# A nanobody against a helical face of a type III secretion co-chaperone

An arginine on one of the target's helices distinguished this site, meeting acidic, polar and nonpolar side chains from all the complementarity-determining regions (CDRs) of a nanobody. The target was an EscE/YscE/SsaE family type III secretion system needle protein co-chaperone from Candidatus Competibacteraceae. All structures and binding effects described here were inferred by computation, and none was measured.

Target sequence: MTSPQTAHCFPLEDELQADGQGVLRRLLLEDLSQQAAQIKRVLDGGVAPAEFERVYNLHNAINAAATVVEKVWQRFHPA

Starting nanobody: QVQLVESGGGLVQSGDSLRLSCTASGRTSSLIAIGWYRQAPGKRRELVADIFSGGLTIYADSVKGRFTISRDNTKDTVYLQMNSLKPEDTAVYYCNAADKSTRRFYWGKGTQVTVSS

Folding the sequences together gives this model.
Amino acid sequence: MTSPQTAHCFPLEDELQADGQGVLRRLLLEDLSQQAAQIKRVLDGGVAPAEFERVYNLHNAINAAATVVEKVWQRFHPA
Amino acid sequence: QVQLVESGGGLVQSGDSLRLSCTASGRTSSLIAIGWYRQAPGKRRELVADIFSGGLTIYADSVKGRFTISRDNTKDTVYLQMNSLKPEDTAVYYCNAADKSTRRFYWGKGTQVTVSS
């Protein structure tokens, strides 16, 4: 079993640590916000029952990712 | 250039509510996020709540369940509804906006919120 570079290197985490002004934070959160809005529009337009849970979970996962971005950024740049 | 004007601050009692408003004016067409930060005496400025153009909202743990951020797109105005206020919420509250096209942040001058016990 090898340690893939992705498993030991989290380039986004390093970029968030370097992001002292919060520019990357807000750009990432805006991108995630737009993706969540697009998925919400798909949900509101109706999906087959077999697809609903998967699309709904994707929407929740995007929102959870946004929370993680914020928490990680705050950990590196405490008030 | 973008100007942010906060309003709605004041002196209230513990348990009271306040509604802060932030109105953006100027070249606002490319603003993507407007948020609230606060600075208590002797502390650094901290995020309170953020709202993004897609509707995503972010809250500090200390205000979750008590504060609600919302946006009125017809007036370029963002609101912070602050319920169940505590003395710990005493701070100067600042509005901040991000501009996608210039990659700049804009700060308001702040509004004082004081919560007495």

Residues are numbered sequentially along each chain, without an antibody numbering scheme, and belong to the nanobody unless marked as the target's.

In the starting model, that arginine, target R26, formed a salt bridge with D50, hydrogen-bonded to N96 and lay against A33, F52 and A98. CDR2 followed the same helix as far as target Q34. Each trial was built on, and compared with, the best design so far, called the reference.

## Trial 1: F52E + S53N + I58H

In CDR2, F52 rested on target R26, L29 and E30, S53 hydrogen-bonded to target E30 and Q34, and I58 touched target E70. The triple variant was expected to bind far more weakly than the reference and was dropped. It had no reliable pose. A glutamate beside target E30 may have been repelled, but its effect was not isolated.

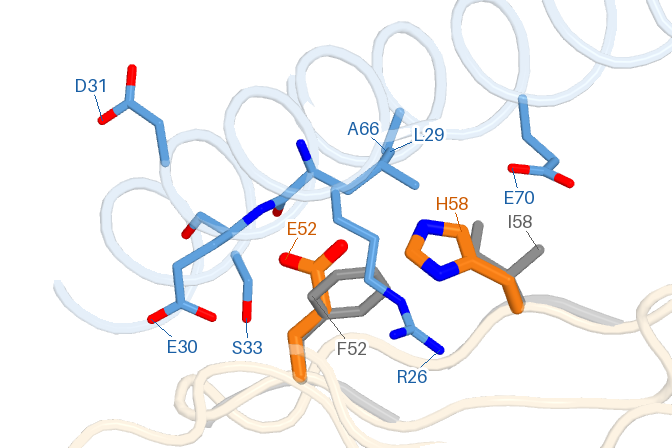
F52E and I58H laid onto the reference pose near target R26, L29, E30 and E70, with old side chains gray, new ones orange and target residues blue. These views use one predicted model apiece and draw its polar contacts as dashes; a bond that most other predictions lack is treated as absent in the text.

## Trial 2: A33D

A33 in CDR1 lay against target R26. With aspartate there, recognition was predicted to continue essentially unaltered, and the reference stayed. D33 formed a salt bridge with target R26, while D50 lost its bridge to target R25. The gain and the loss may have cancelled.

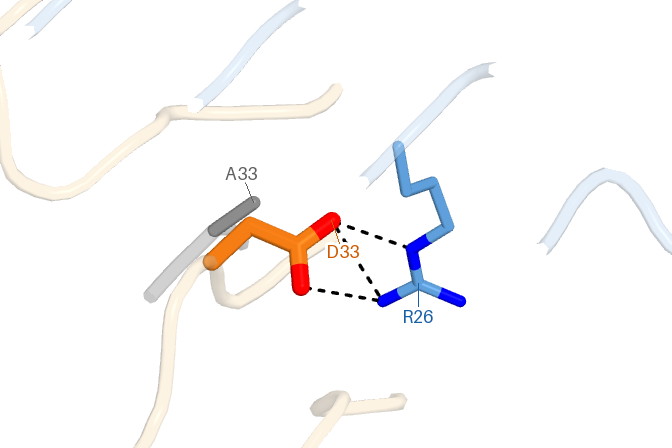
A33D beside target R26.

## Trial 3: I32A + R104V

I32 in CDR1 touched target E30, whereas R104 in CDR3 had no consistent partner. Engineered into the reference, these mutations roughly preserved predicted binding and were not kept. A32 still reached target E30 and V104 remained unengaged, suggesting that neither original side chain contributed much.

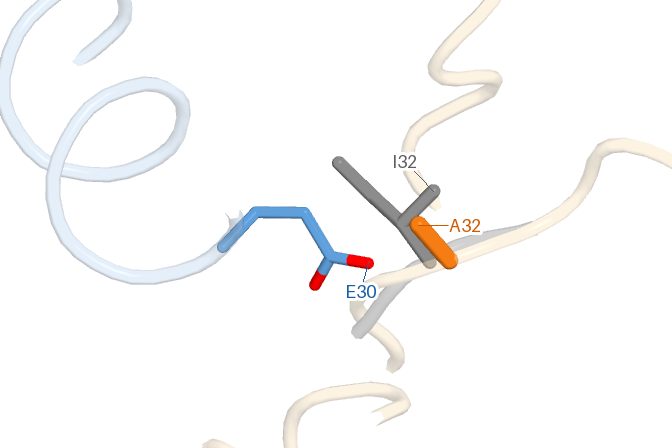
I32A beside target E30.

## Trial 4: S53N + I58R

S53 supplied hydrogen bonds to target E30 and Q34, and I58 leaned on target E70. The variant was expected to bind more weakly than the reference and was set aside. Arginine might in principle pair with target E70, but the pose was too uncertain to establish this or to explain the loss.

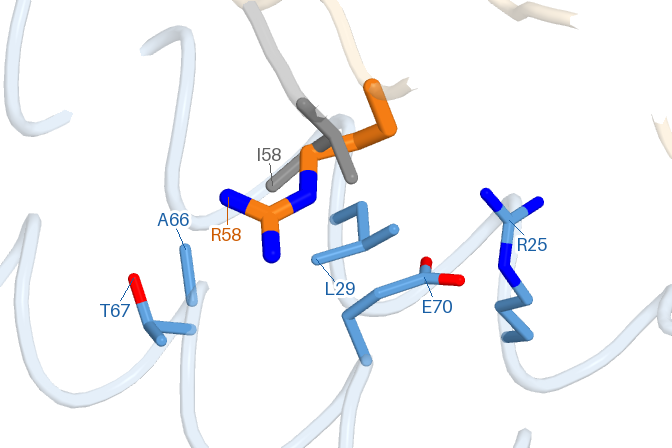
I58R near target R25, L29, A66 and E70.

## Trial 5: A33I + D50N + F52M

A33 and F52 both touched target R26, and D50 in CDR2 paired with target R25 and R26. With these mutations made, predicted recognition deteriorated sharply, so the reference stood. No dependable pose emerged. Removing a negative charge and an aromatic ring while enlarging a neighbor plausibly spoiled the surroundings of target R26.

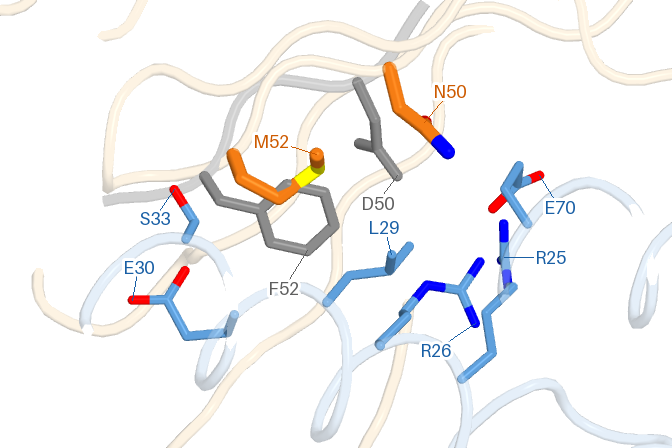
F52M and D50N near target R25, R26, L29 and E30.

## Trial 6: G54Q + N96Q

G54 in CDR2 made a backbone hydrogen bond with target S33, and N96 in CDR3 hydrogen-bonded to target R26. Introduced together, the mutations greatly loosened modelled binding and were discarded. The new contacts could not be assigned. Either a side chain at the glycine or a longer amide at position 96 could have disturbed the fit.

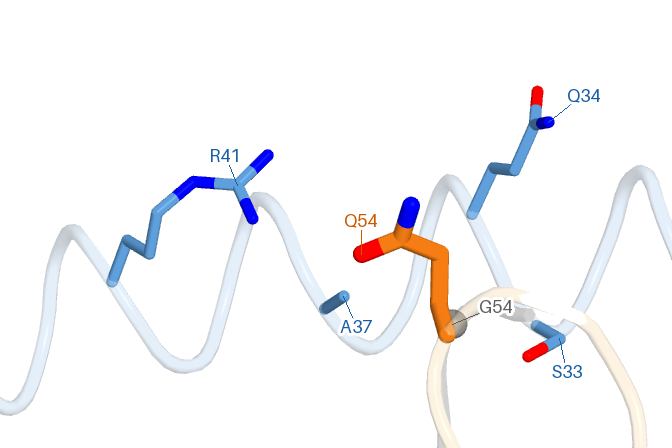
G54Q near target S33, Q34, A37 and R41.

## Trial 7: D50Y + G54H + N96E

D50 and N96 were the polar partners of target R26, while G54 adjoined target S33. Compared with the reference, this variant was expected to bind much more weakly, and it was not retained. Its placement was uncertain. Any charge compensation from E96 was apparently insufficient when the aspartate was removed and bulky rings were added.

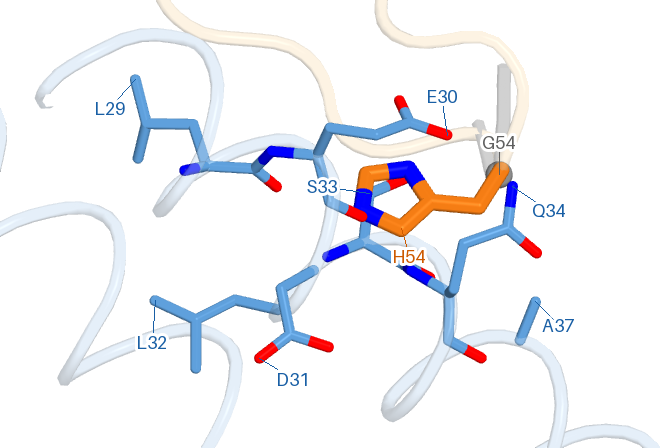
G54H laid onto the reference pose near target E30, S33, Q34 and A37.

## Trial 8: F52L + G54L

F52 covered target R26, L29 and E30, with G54 a helical turn along at target S33. With leucine at both positions, recognition was predicted to deteriorate severely, and the reference was unchanged. The complex could not be modelled confidently. Leucine is hydrophobic, but may have matched neither the ring's flat surface nor glycine's compactness.

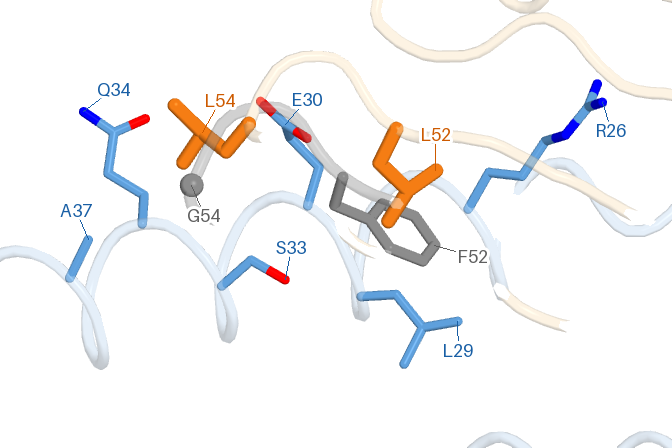
F52L and G54L near target R26, L29, E30 and S33.

## Trial 9: A33W + G54Y

The small residues A33 and G54 sat against target R26 and S33, respectively. Built into the reference, the aromatic replacements greatly weakened predicted binding and were rejected. No trustworthy pose resulted. Crowding was a reasonable explanation, although it could have arisen at either position.

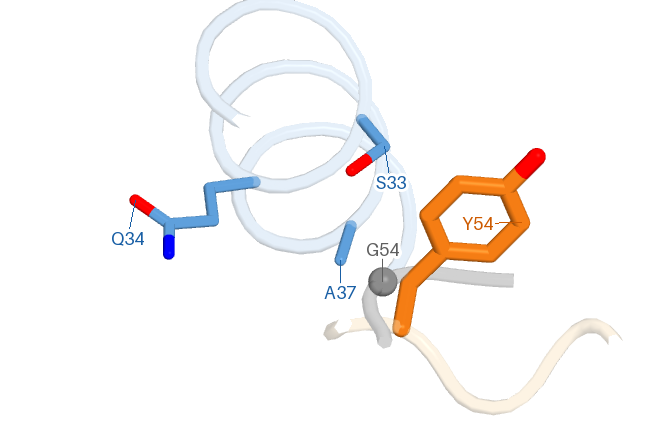
G54Y near target S33, Q34 and A37.

## Trial 10: S53Y

S53 made side-chain hydrogen bonds to target E30 and Q34, along with a backbone bond to target E30. The tyrosine variant was expected to bind more tightly and became the reference.

Y53 kept the backbone bond but gave up the side-chain bonds, and G54 gained a backbone hydrogen bond with target E30. The loop may have settled more favorably against the helix, though the contacts did not clearly explain the gain.

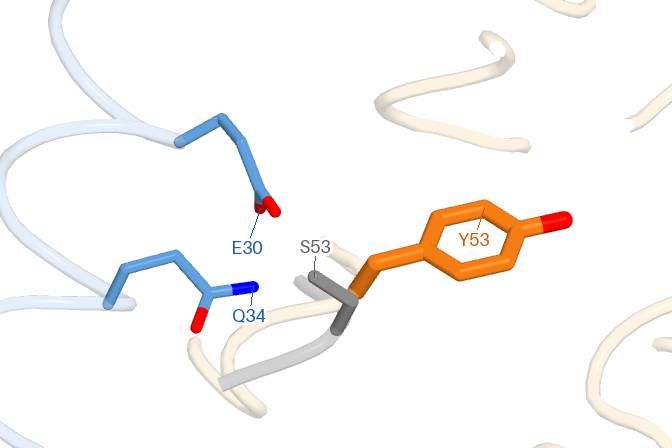
S53Y beside target E30 and Q34.

## Trial 11: L56F + F105D

L56 in CDR2 touched target L29 and made a backbone hydrogen bond with target S33. F105 in CDR3 lay across target Q21, G22, V23 and R26. With both mutations made, predicted recognition improved, and both were carried forward.

F56 kept the backbone bond and spread over target L32, S33, A36, N63 and A66, while D105 only grazed the target. This uncharged patch, with its short alanine side chains, probably suited a broad ring, but the two mutations were not tested separately.

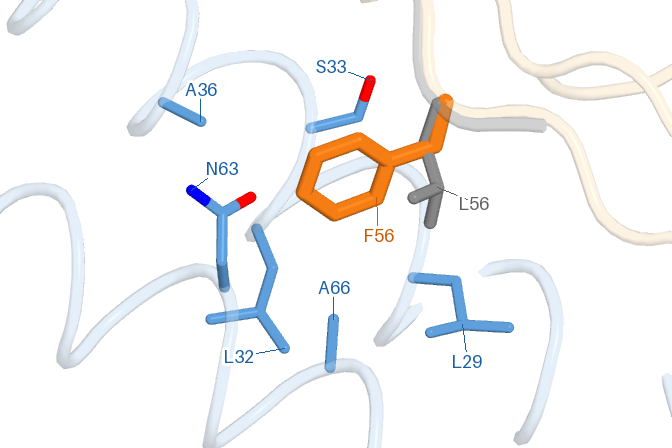
L56F among target L29, L32, S33, A36, N63 and A66.

## Trial 12: I58N

I58 rested against target E70. Engineered into the reference, I58N greatly loosened predicted binding, so isoleucine stayed. N58 still touched target E70, and the salt bridge to target R26 passed from D50 to D105. These contacts did not by themselves account for so large a loss.

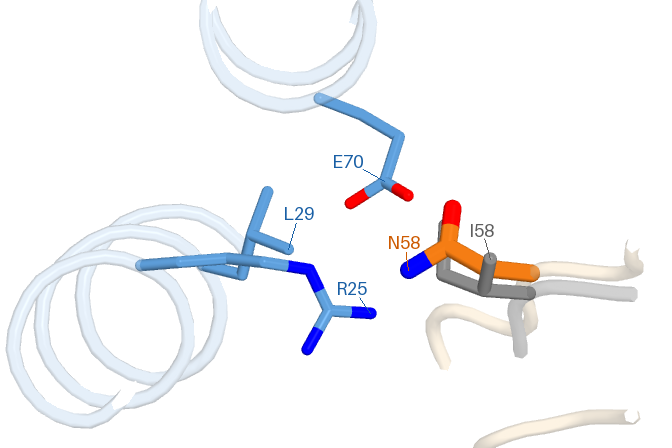
I58N near target R25, L29 and E70.

## Trial 13: F56L + K100W

F56 occupied the patch around target A36 and A66, and K100 in CDR3 touched target L27. The variant was expected to bind far more weakly than the reference and was dropped. L56 withdrew to target L29, keeping its backbone bond, and W100 scarcely reached target L27. The result was consistent with a useful role for the phenyl ring, although K100W could have shared responsibility.

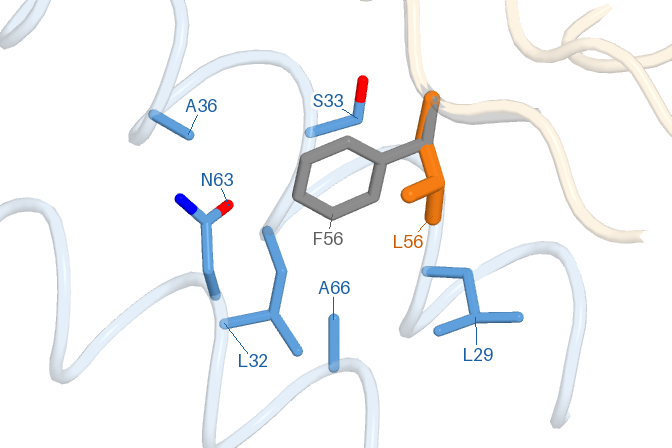
F56L among target L29, L32, S33, A36, N63 and A66.

## Trial 14: Y53S

Y53 engaged target E30 through a backbone hydrogen bond. With serine restored, recognition was predicted to deteriorate sharply, and tyrosine was retained. S53 recovered its hydrogen bonds to target E30 and Q34, while I32 lost contact with target R26. Additional hydrogen bonds thus did not guarantee a better design, and the size of the loss remained unexplained.

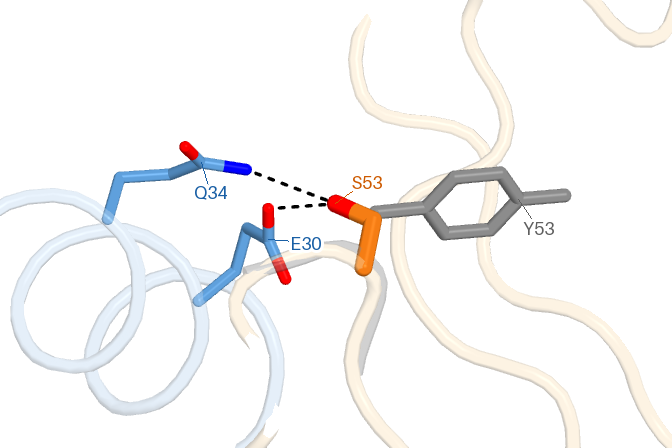
Y53S beside target E30 and Q34.

## Trial 15: G54T

G54 made backbone hydrogen bonds with target E30 and S33. Introduced alone, G54T greatly loosened modelled binding and was discarded.

T54 touched target Q34 instead, and the disturbance spread. Y53 and G55 lost their backbone bonds to the helix and F56 left target L32, although framework Y37 gained a hydrogen bond to target R25. Glycine probably permitted a close approach or a backbone conformation that side chains prevented, in keeping with every earlier variant that replaced it.

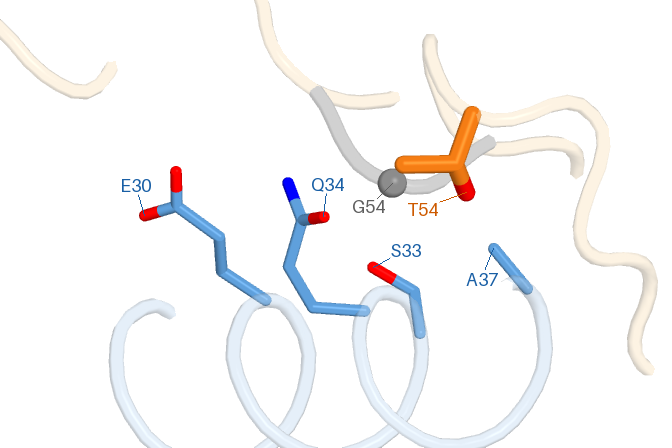
G54T near target E30, S33, Q34 and A37.

## Trial 16: Y53S + K100R

Y53 had its backbone bond with target E30, and K100 lay on target L27. Compared with the reference, the variant was expected to bind much more weakly, and it was not kept.

S53 again bonded to target E30 and Q34, while G54 lost its backbone bond with target E30. R100 stayed on target L27 and added a salt bridge to target D31, which apparently could not offset the serine substitution in this background.

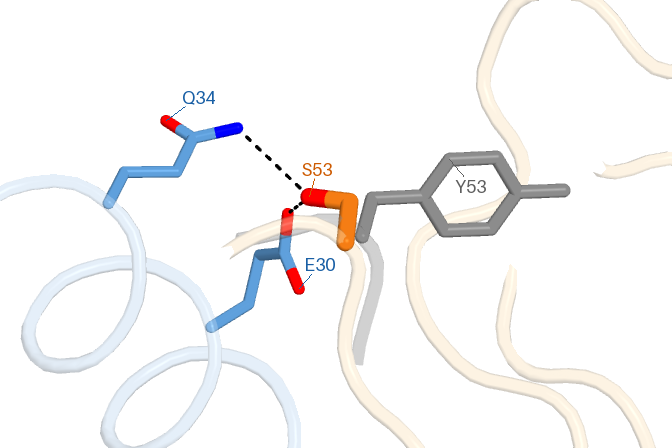
Y53S with target E30 and Q34.

## Trial 17: Y53S + I58N + A98L

Y53 adjoined target E30, I58 touched target E70, and A98 in CDR3 lay against target R26. With all three mutations made, predicted recognition improved greatly, and the variant became the reference.

L98 reached target V23 and L27 as well as R26. S53 bonded to target E30 and Q34, and N58 remained on target E70. R103 gained contact with target V23, and framework E46 with target A79. D105 replaced D50 as the salt-bridge partner of target R26, I32 left that arginine, and G54 lost its bond with target E30.

Y53S and I58N had each been strongly unfavorable alone, so their effects appeared to depend on context. Leucine may have filled a hydrophobic space and reseated the nanobody, but A98L was never tried alone, and the gain belonged to the combination.

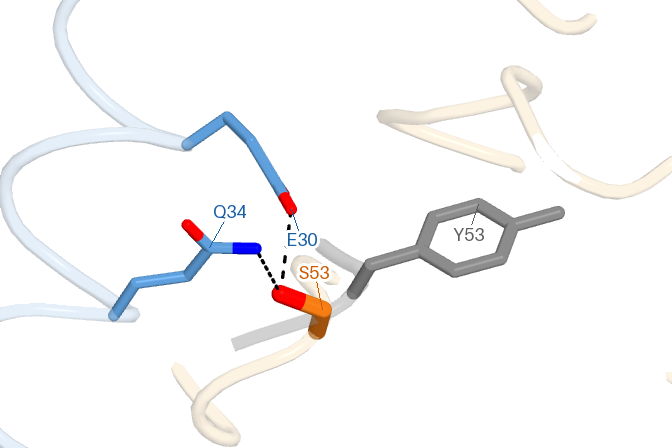
Y53S next to target E30 and Q34.

## Trial 18: G55S + F56D + L98Q

G55 made a backbone bond with target S33, F56 covered the patch around target A36 and A66, and L98 lay on target V23, R26 and L27. Engineered into the reference, the mutations severely loosened predicted binding and were rejected. No reliable pose was found. Polar replacements at both hydrophobic contacts were a likely cause, with a possible contribution from the lost glycine.

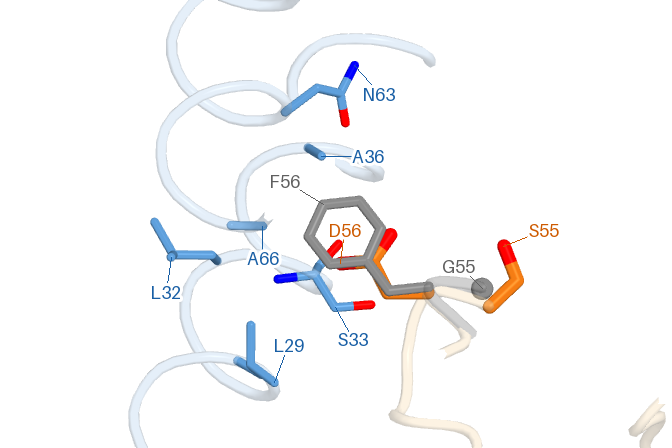
F56D and G55S laid onto the reference pose near target L32, S33, A36, N63 and A66.

## Trial 19: D50S + F56Y + R103I

D50 paired with target R25, F56 contacted target L32, S33, A36, N63 and A66, and R103 in CDR3 lay on target V23 and L27. The variant was expected to bind more weakly, leaving the reference in place.

S50 had no stable partner, while I103 kept the arginine's contacts. Y56 settled on target L29, S33 and A66, with a backbone bond to target S33. N58 gained a hydrogen bond to target E70, and E46 left target A79. The lost salt bridge and the shifted ring could each have contributed.

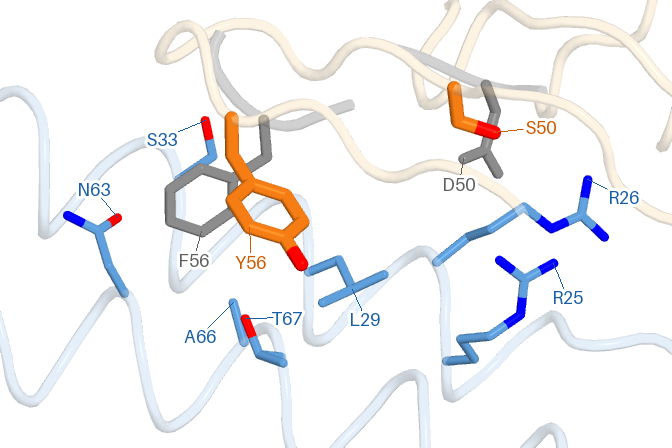
F56Y and D50S near target R25, R26, L29, S33 and A66.

## The final design: L56F + I58N + A98L + F105D

The best design came from trial 17. It had a confidently modelled interface and was predicted to bind far more tightly than the starting nanobody. Position 53 had returned to its original serine.

Final sequence: QVQLVESGGGLVQSGDSLRLSCTASGRTSSLIAIGWYRQAPGKRRELVADIFSGGFTNYADSVKGRFTISRDNTKDTVYLQMNSLKPEDTAVYYCNALDKSTRRDYWGKGTQVTVSS

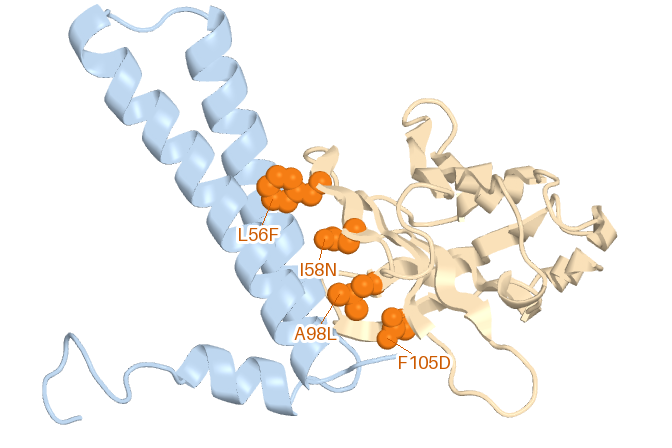
The whole final complex, with the target pale blue, the nanobody pale orange and side chains that differ from the start as orange spheres.

## What this target wanted from a binder

The predictions favored a CDR2 lying close along the target helix, with G54 and G55 making backbone hydrogen bonds to target S33 and F52 covering target R26, L29 and E30. The evidence was clearest for glycine at position 54, since F52 and G55 were only changed alongside other residues.

The favored design also placed hydrophobic side chains on two patches: phenylalanine at position 56 against target L32, A36 and A66, and leucine at 98 against target V23 and L27. Acidic side chains met the arginines, D50 pairing with target R25 and D105 with target R26, which also hydrogen-bonded to N96. At the edge, framework R44 and E46 reached target P78 and A79. Preferences at positions 53 and 58 were conditional: tyrosine and isoleucine were favored with A98, yet serine and asparagine accompanied L98 in the best design.

The predictions disfavored every tested replacement of G54, along with combinations that removed F52, F56 or the charge of D50, or that made the hydrophobic contacts polar. They favored close backbone fit and well-matched nonpolar surfaces, and an added salt bridge or hydrogen bond was not enough to signal an improvement.